Student: How does a binder get a grip on a surface crowded with arginines? The target is an MmcQ/YjbR family DNA-binding protein from Humibacillus sp. DSM 29435, and the binder is a nanobody.

Target: MKLDQVTEHLSALEGVHQREQGGLLRWTVRGRLVARQLDDDALVIRSGFTEREALIAEHPETFTVAPRFEAHMMVVVELGSASSAAVRGALDAAWSLQTQGRA

Starting nanobody: EVQLVESGGGLVQPGGSLRLSCAASGRTISTYDMGWFRQAPGQEREFVALIDWSGTSTDYSDSAKGRFTISRDNAKNTVYLQMNSLKPEDTGVYFCAAADRIIDEFDYWGQGTQVTVSS

Tutor: Arginine offers positive charge, hydrogen-bond donors and a long stem to lie against, but burying it without a partner is costly. Here the nanobody's CDR1 and CDR2 face the target's strands around H17, R19, Q21 and R26, while CDR3 reaches R36, R46, F69 and H72. Numbering is sequential along each chain, without an antibody scheme. All structures and binding effects here are computed, not measured.

Student: What does the first step, S57G in the nanobody, do?

Tutor: It is strongly disfavored by the calculation. S57 in CDR2 hydrogen-bonds to the target's R19, and with glycine the complex has no reliable predicted arrangement. Losing the hydroxyl and loosening the loop may both contribute.

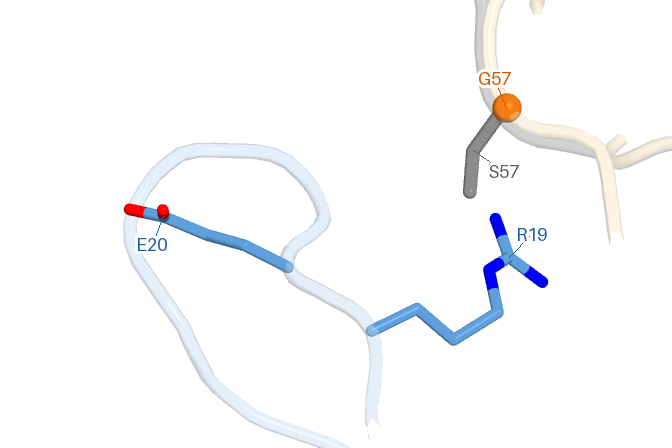
S57G beside the target's R19 and E20, with the old side chain gray, the new one orange and target residues blue. Dashes in these pictures mark polar contacts in a single prediction; the description keeps to bonds found in a majority of the models.

Student: And A99L?

Tutor: That gives a better predicted binder and becomes the best design so far. Neither residue at this CDR3 position keeps steady contact with the target, so the contacts don't explain the gain. The hydrogen bond to the target's Q21 passes from the nanobody's D52 to its D33, perhaps because leucine subtly repositions the loops.

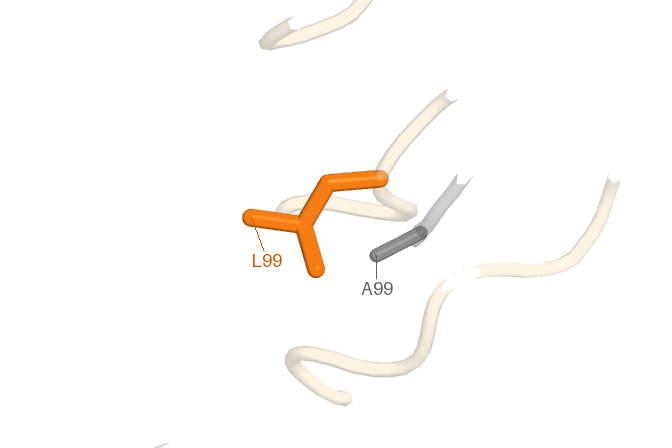
A99L, with no target residue close enough to draw.

Student: With L99 in place, what about D33S?

Tutor: Expect a much weaker binder. D33 in CDR1 forms a salt bridge with the target's R19 and a hydrogen bond to Q21, whereas the serine variant cannot be placed with confidence. Serine probably lacks the charge and reach required.

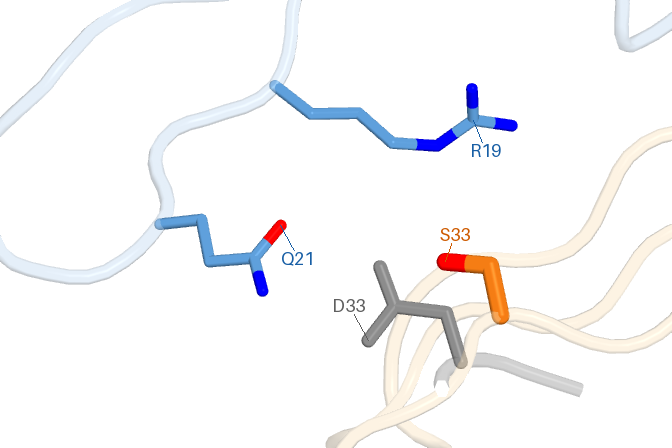
D33S near the target's R19 and Q21.

Student: How does R101W fare?

Tutor: It is a far poorer predicted binder. R101 in CDR3 only grazes the target's Q21, R26 and R36, yet tryptophan leaves the binding geometry uncertain. Those light contacts explain little; the rigid ring may crowd the site or distort the loop.

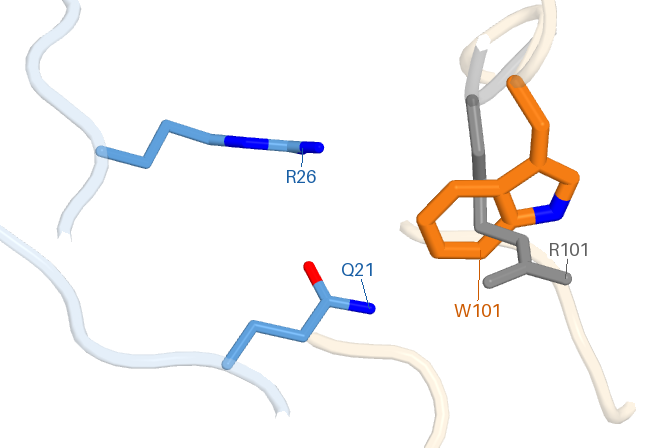
R101W near the target's Q21 and R26.

Student: What happens with D104H?

Tutor: The calculation heavily disfavors it. D104 in CDR3 makes salt bridges with the target's R26 and R36, rests against L33 and hydrogen-bonds through its backbone to R46. Histidine yields no dependable complex, plausibly because a mostly neutral ring cannot balance two arginines.

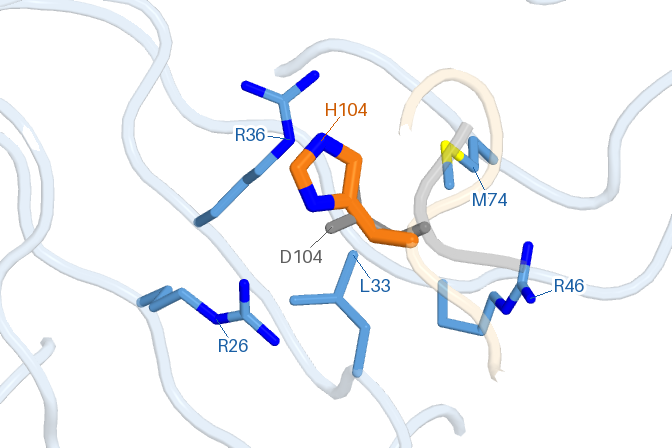
D104H among the target's R26, L33, R36 and R46.

Student: And D59L?

Tutor: This replacement is expected to bind much more weakly. D59 in CDR2 lies against the target's H17 and hydrogen-bonds to it and to T28. Leucine's side chain can make neither bond, which may be why no convincing binding mode emerges.

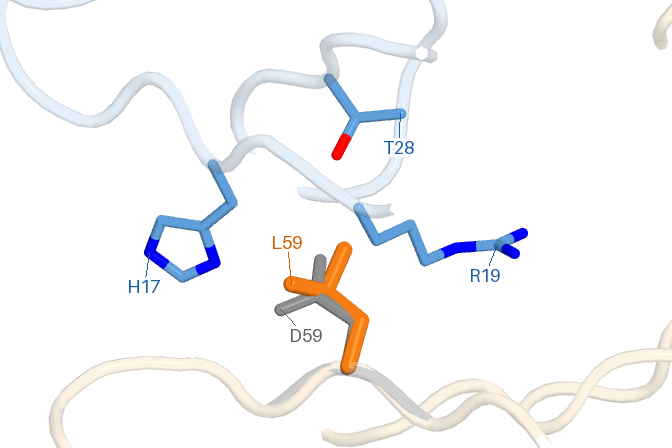
D59L, laid onto the earlier design's pose, near the target's H17, R19 and T28.

Student: What does I102Q do?

Tutor: It makes a poorer predicted binder. This CDR3 position keeps its backbone hydrogen bond to the target's R36, and the nanobody's E44 gains contact with the target's R102. Neither explains the decline, though isoleucine may better suit the nearby target F69 or better hold the loop's shape.

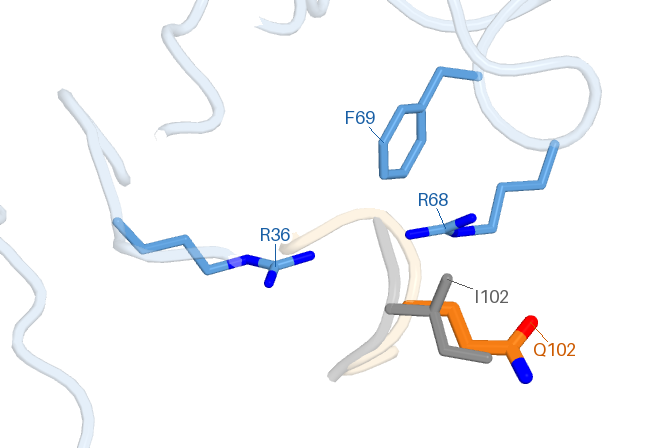
I102Q near the target's R36, R68 and F69.

Student: Next door, I103L?

Tutor: The calculation strongly disfavors that. I103 sits against the target's H72 and makes a backbone hydrogen bond to R46, but the leucine variant has no trustworthy placement. The two are isomers, so shape seems to matter beyond hydrophobicity.

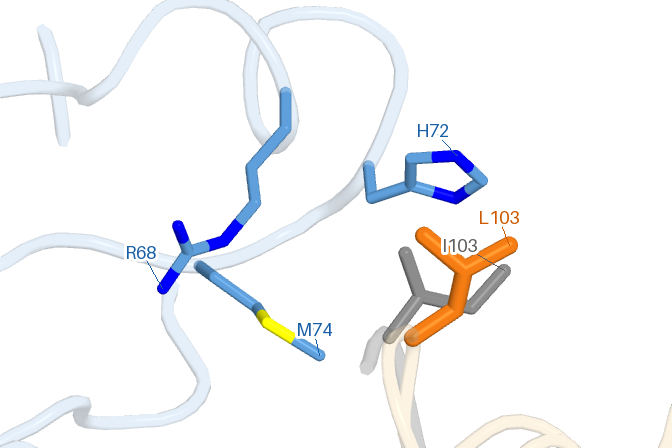
I103L near the target's R68, H72 and M74.

Student: And I103F?

Tutor: That is expected to be a stronger binder, and it joins L99 in the best design so far. Phenylalanine keeps the backbone bond to R46 and touches the target's F69 as well as H72, while the nanobody's E105 gains a hydrogen bond to H72. A flat ring likely fits these aromatic neighbors better than either branched chain.

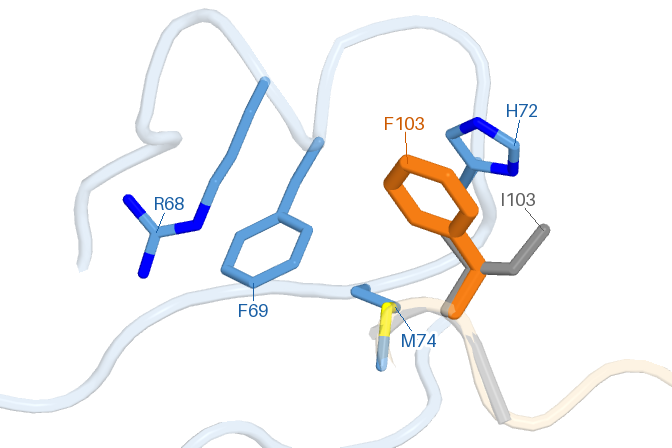
I103F near the target's F69, H72 and M74.

Student: From that design, what about D59N?

Tutor: It is a much poorer predicted binder. Here D59 hydrogen-bonds to the target's H17 and leans on H17 and R19; with asparagine, the docking becomes uncertain. Since this similar-sized polar residue loses out as leucine does, the carboxylate itself appears important.

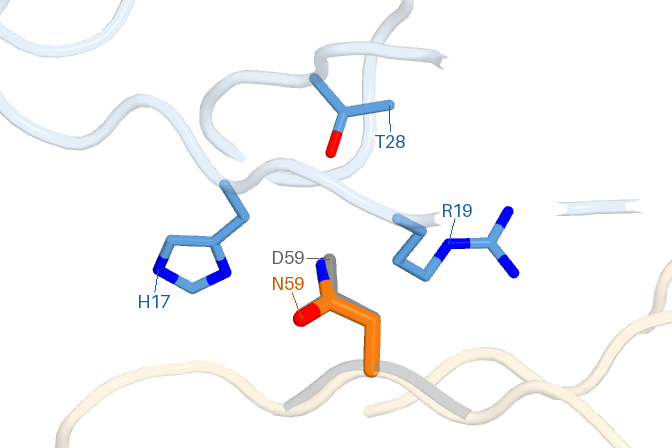
D59N, laid onto the earlier design's pose, near the target's H17, R19 and T28.

Student: How about D104N?

Tutor: Again, a far weaker binder is expected, with no settled complex. Asparagine roughly preserves aspartate's shape but cannot form its salt bridges with the target's R26 and R36. That points to charge more directly than histidine does.

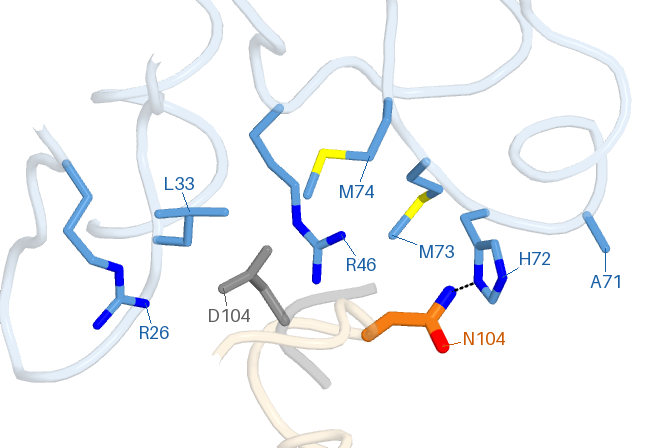
D104N near the target's R26, L33 and R46.

Student: What comes of D33Y?

Tutor: It is sharply disfavored by the calculation. In this design D33 hydrogen-bonds to the target's Q21, and tyrosine leaves the nanobody's position unresolved. Serine and tyrosine differ greatly in size but both lack charge, suggesting that a compact acid suits this arginine-flanked spot.

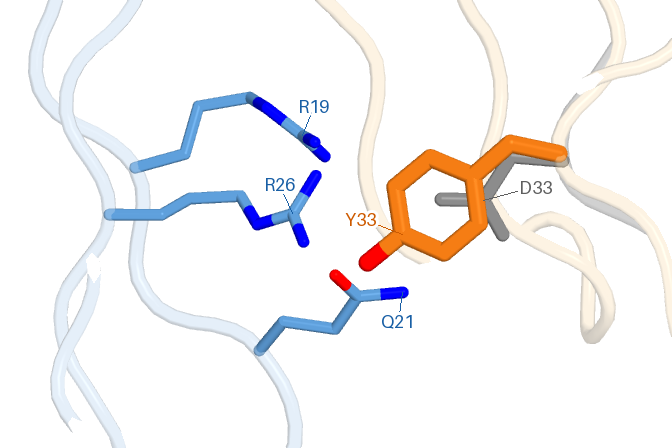
D33Y, laid onto the earlier design's pose, near the target's R19, Q21 and R26.

Student: And D104Y?

Tutor: That makes a far poorer predicted binder, without a credible bound arrangement. Tyrosine rings can stack on arginine, but that apparently cannot substitute for salt bridges to the target's R26 and R36. All three substitutes tried here remove the negative charge.

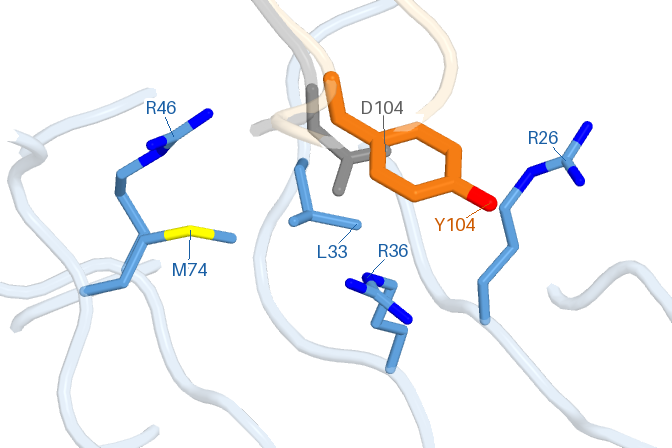
D104Y among the target's R26, L33, R36 and R46.

Student: What about E105R?

Tutor: The calculation goes strongly against it. E105 in CDR3 touches and hydrogen-bonds to the target's H72, while the arginine variant cannot be reliably positioned. The target's R46, its salt-bridge partner in the starting design, is nearby, so repulsion is a likely cause.

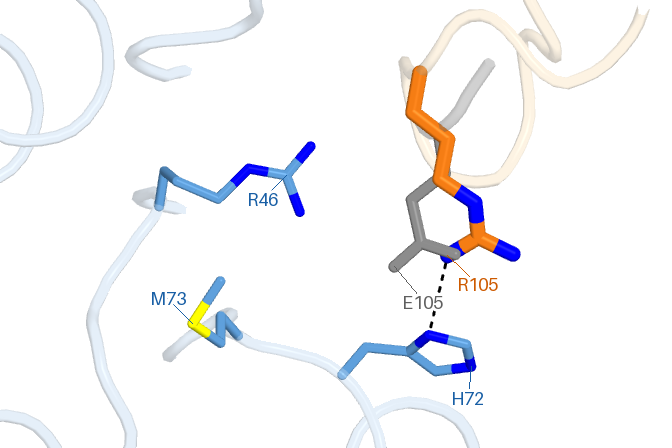
E105R near the target's R46, H72 and M73.

Student: How does F103Y compare?

Tutor: Predicted binding is essentially unchanged, so F103 stays. Tyrosine keeps the backbone bond to the target's R46 and the contacts with F69 and H72. The nanobody's D33 gains a salt bridge with R19, without net benefit. The ring seems to do the work, with the hydroxyl merely tolerated.

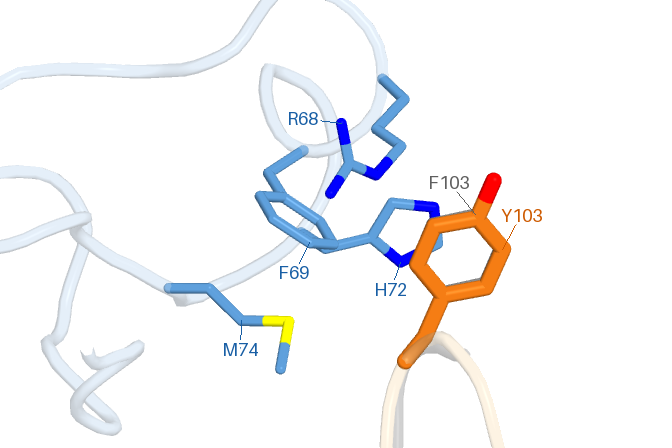
F103Y near the target's F69, H72 and M74.

Student: And S57D?

Tutor: It is expected to be a weaker binder. Where serine hydrogen-bonds to the target's R19, aspartate lies against it, forms a salt bridge and also bonds to H17. The nanobody's D33 gains a salt bridge to R19 too, but D59 loses its H17 bond and R19 contact. The new acid may simply compete with D59 for partners.

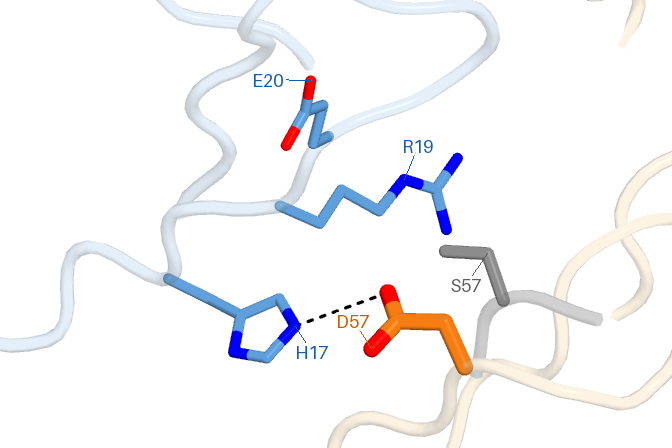
S57D near the target's H17, R19 and E20.

Student: What about S57R?

Tutor: This one is a much poorer predicted binder, with no well-defined complex. It trades serine's hydrogen bond to the target's R19 for a long, like-charged neighbor. Together with glycine and aspartate, it suggests that this position suits a small, neutral hydrogen-bonding side chain.

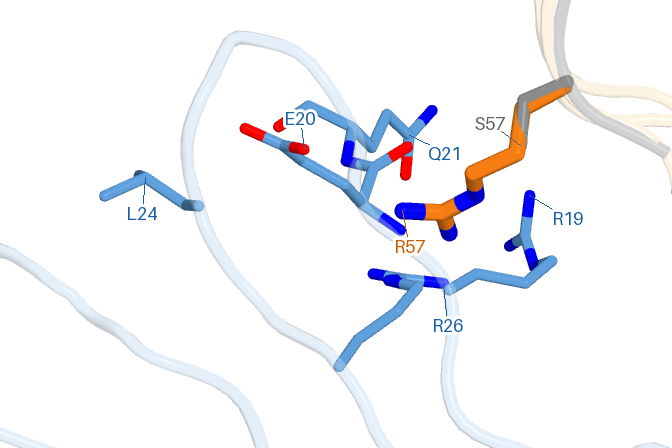
S57R, laid onto the earlier design's pose, near the target's R19, E20 and Q21.

Student: And F106Y?

Tutor: The calculation favors it, so Y106 enters the best design so far. F106 in CDR3 only brushes the target's G31 and R32, whereas tyrosine settles against G31 and hydrogen-bonds to its backbone. Glycine leaves its backbone accessible, which probably gives this hydroxyl the partner that the one at 103 lacks.

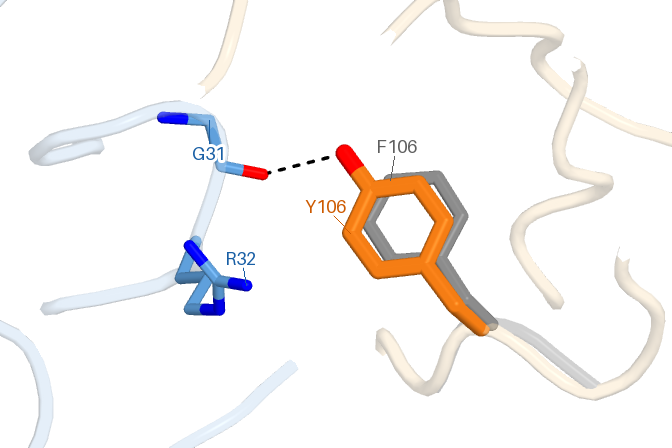
F106Y near the target's G31 and R32.

Student: What does D52L do?

Tutor: A much weaker binder is expected. D52 in CDR2 has only slight contact with the target's R19 and Q21. Leucine presses against Q21 and the nanobody's D59 gains a salt bridge with R19, but S57 loses its bond to R19, and framework W109 loses contact with the target's A103. A hydrophobic group may disrupt this polar network.

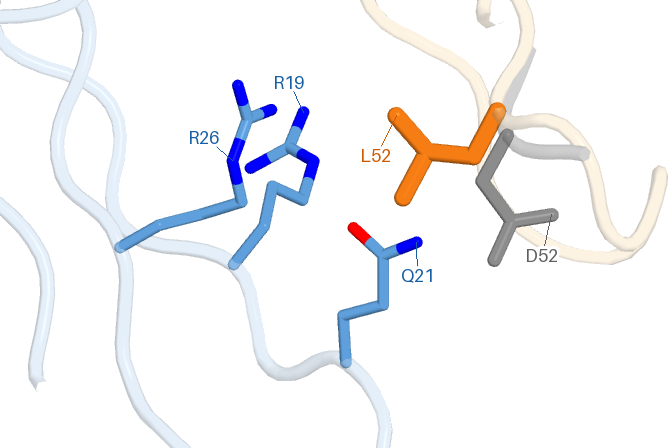
D52L near the target's R19, Q21 and R26.

Student: Which design comes out best overall?

Tutor: The one carrying A99L+I103F+F106Y, a far better predicted binder than the start, with a confidently modelled interface.

Final nanobody: EVQLVESGGGLVQPGGSLRLSCAASGRTISTYDMGWFRQAPGQEREFVALIDWSGTSTDYSDSAKGRFTISRDNAKNTVYLQMNSLKPEDTGVYFCAALDRIFDEYDYWGQGTQVTVSS

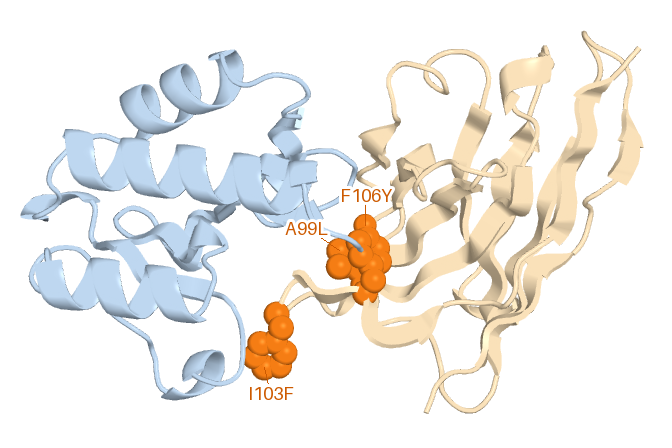
The final complex, with the target pale blue, the binder pale orange and the side chains that differ from the start as orange spheres.

Student: So what does this target want from a binder?

Tutor: The predictions favor precisely placed acids: the nanobody's D104 between the target's R26 and R36, D33 by Q21, D59 at H17 and E105 at H72, with S57 hydrogen-bonding to R19. They favor an aromatic ring at 103 against the target's F69 and H72, and tyrosine at 106 to reach the G31 backbone. CDR3 backbone bonds to R36 and R46 and framework F47 against R30 and G31 persist in the final design.

They also favor keeping the nanobody's L99, R101, I102 and D52, although direct side-chain contacts say little about why. They argue against neutralizing the established acids, putting arginine at 57 or 105, or using leucine at 103. Even on this positive surface, an extra acid is disfavored at 57, where it appears to take another's partners.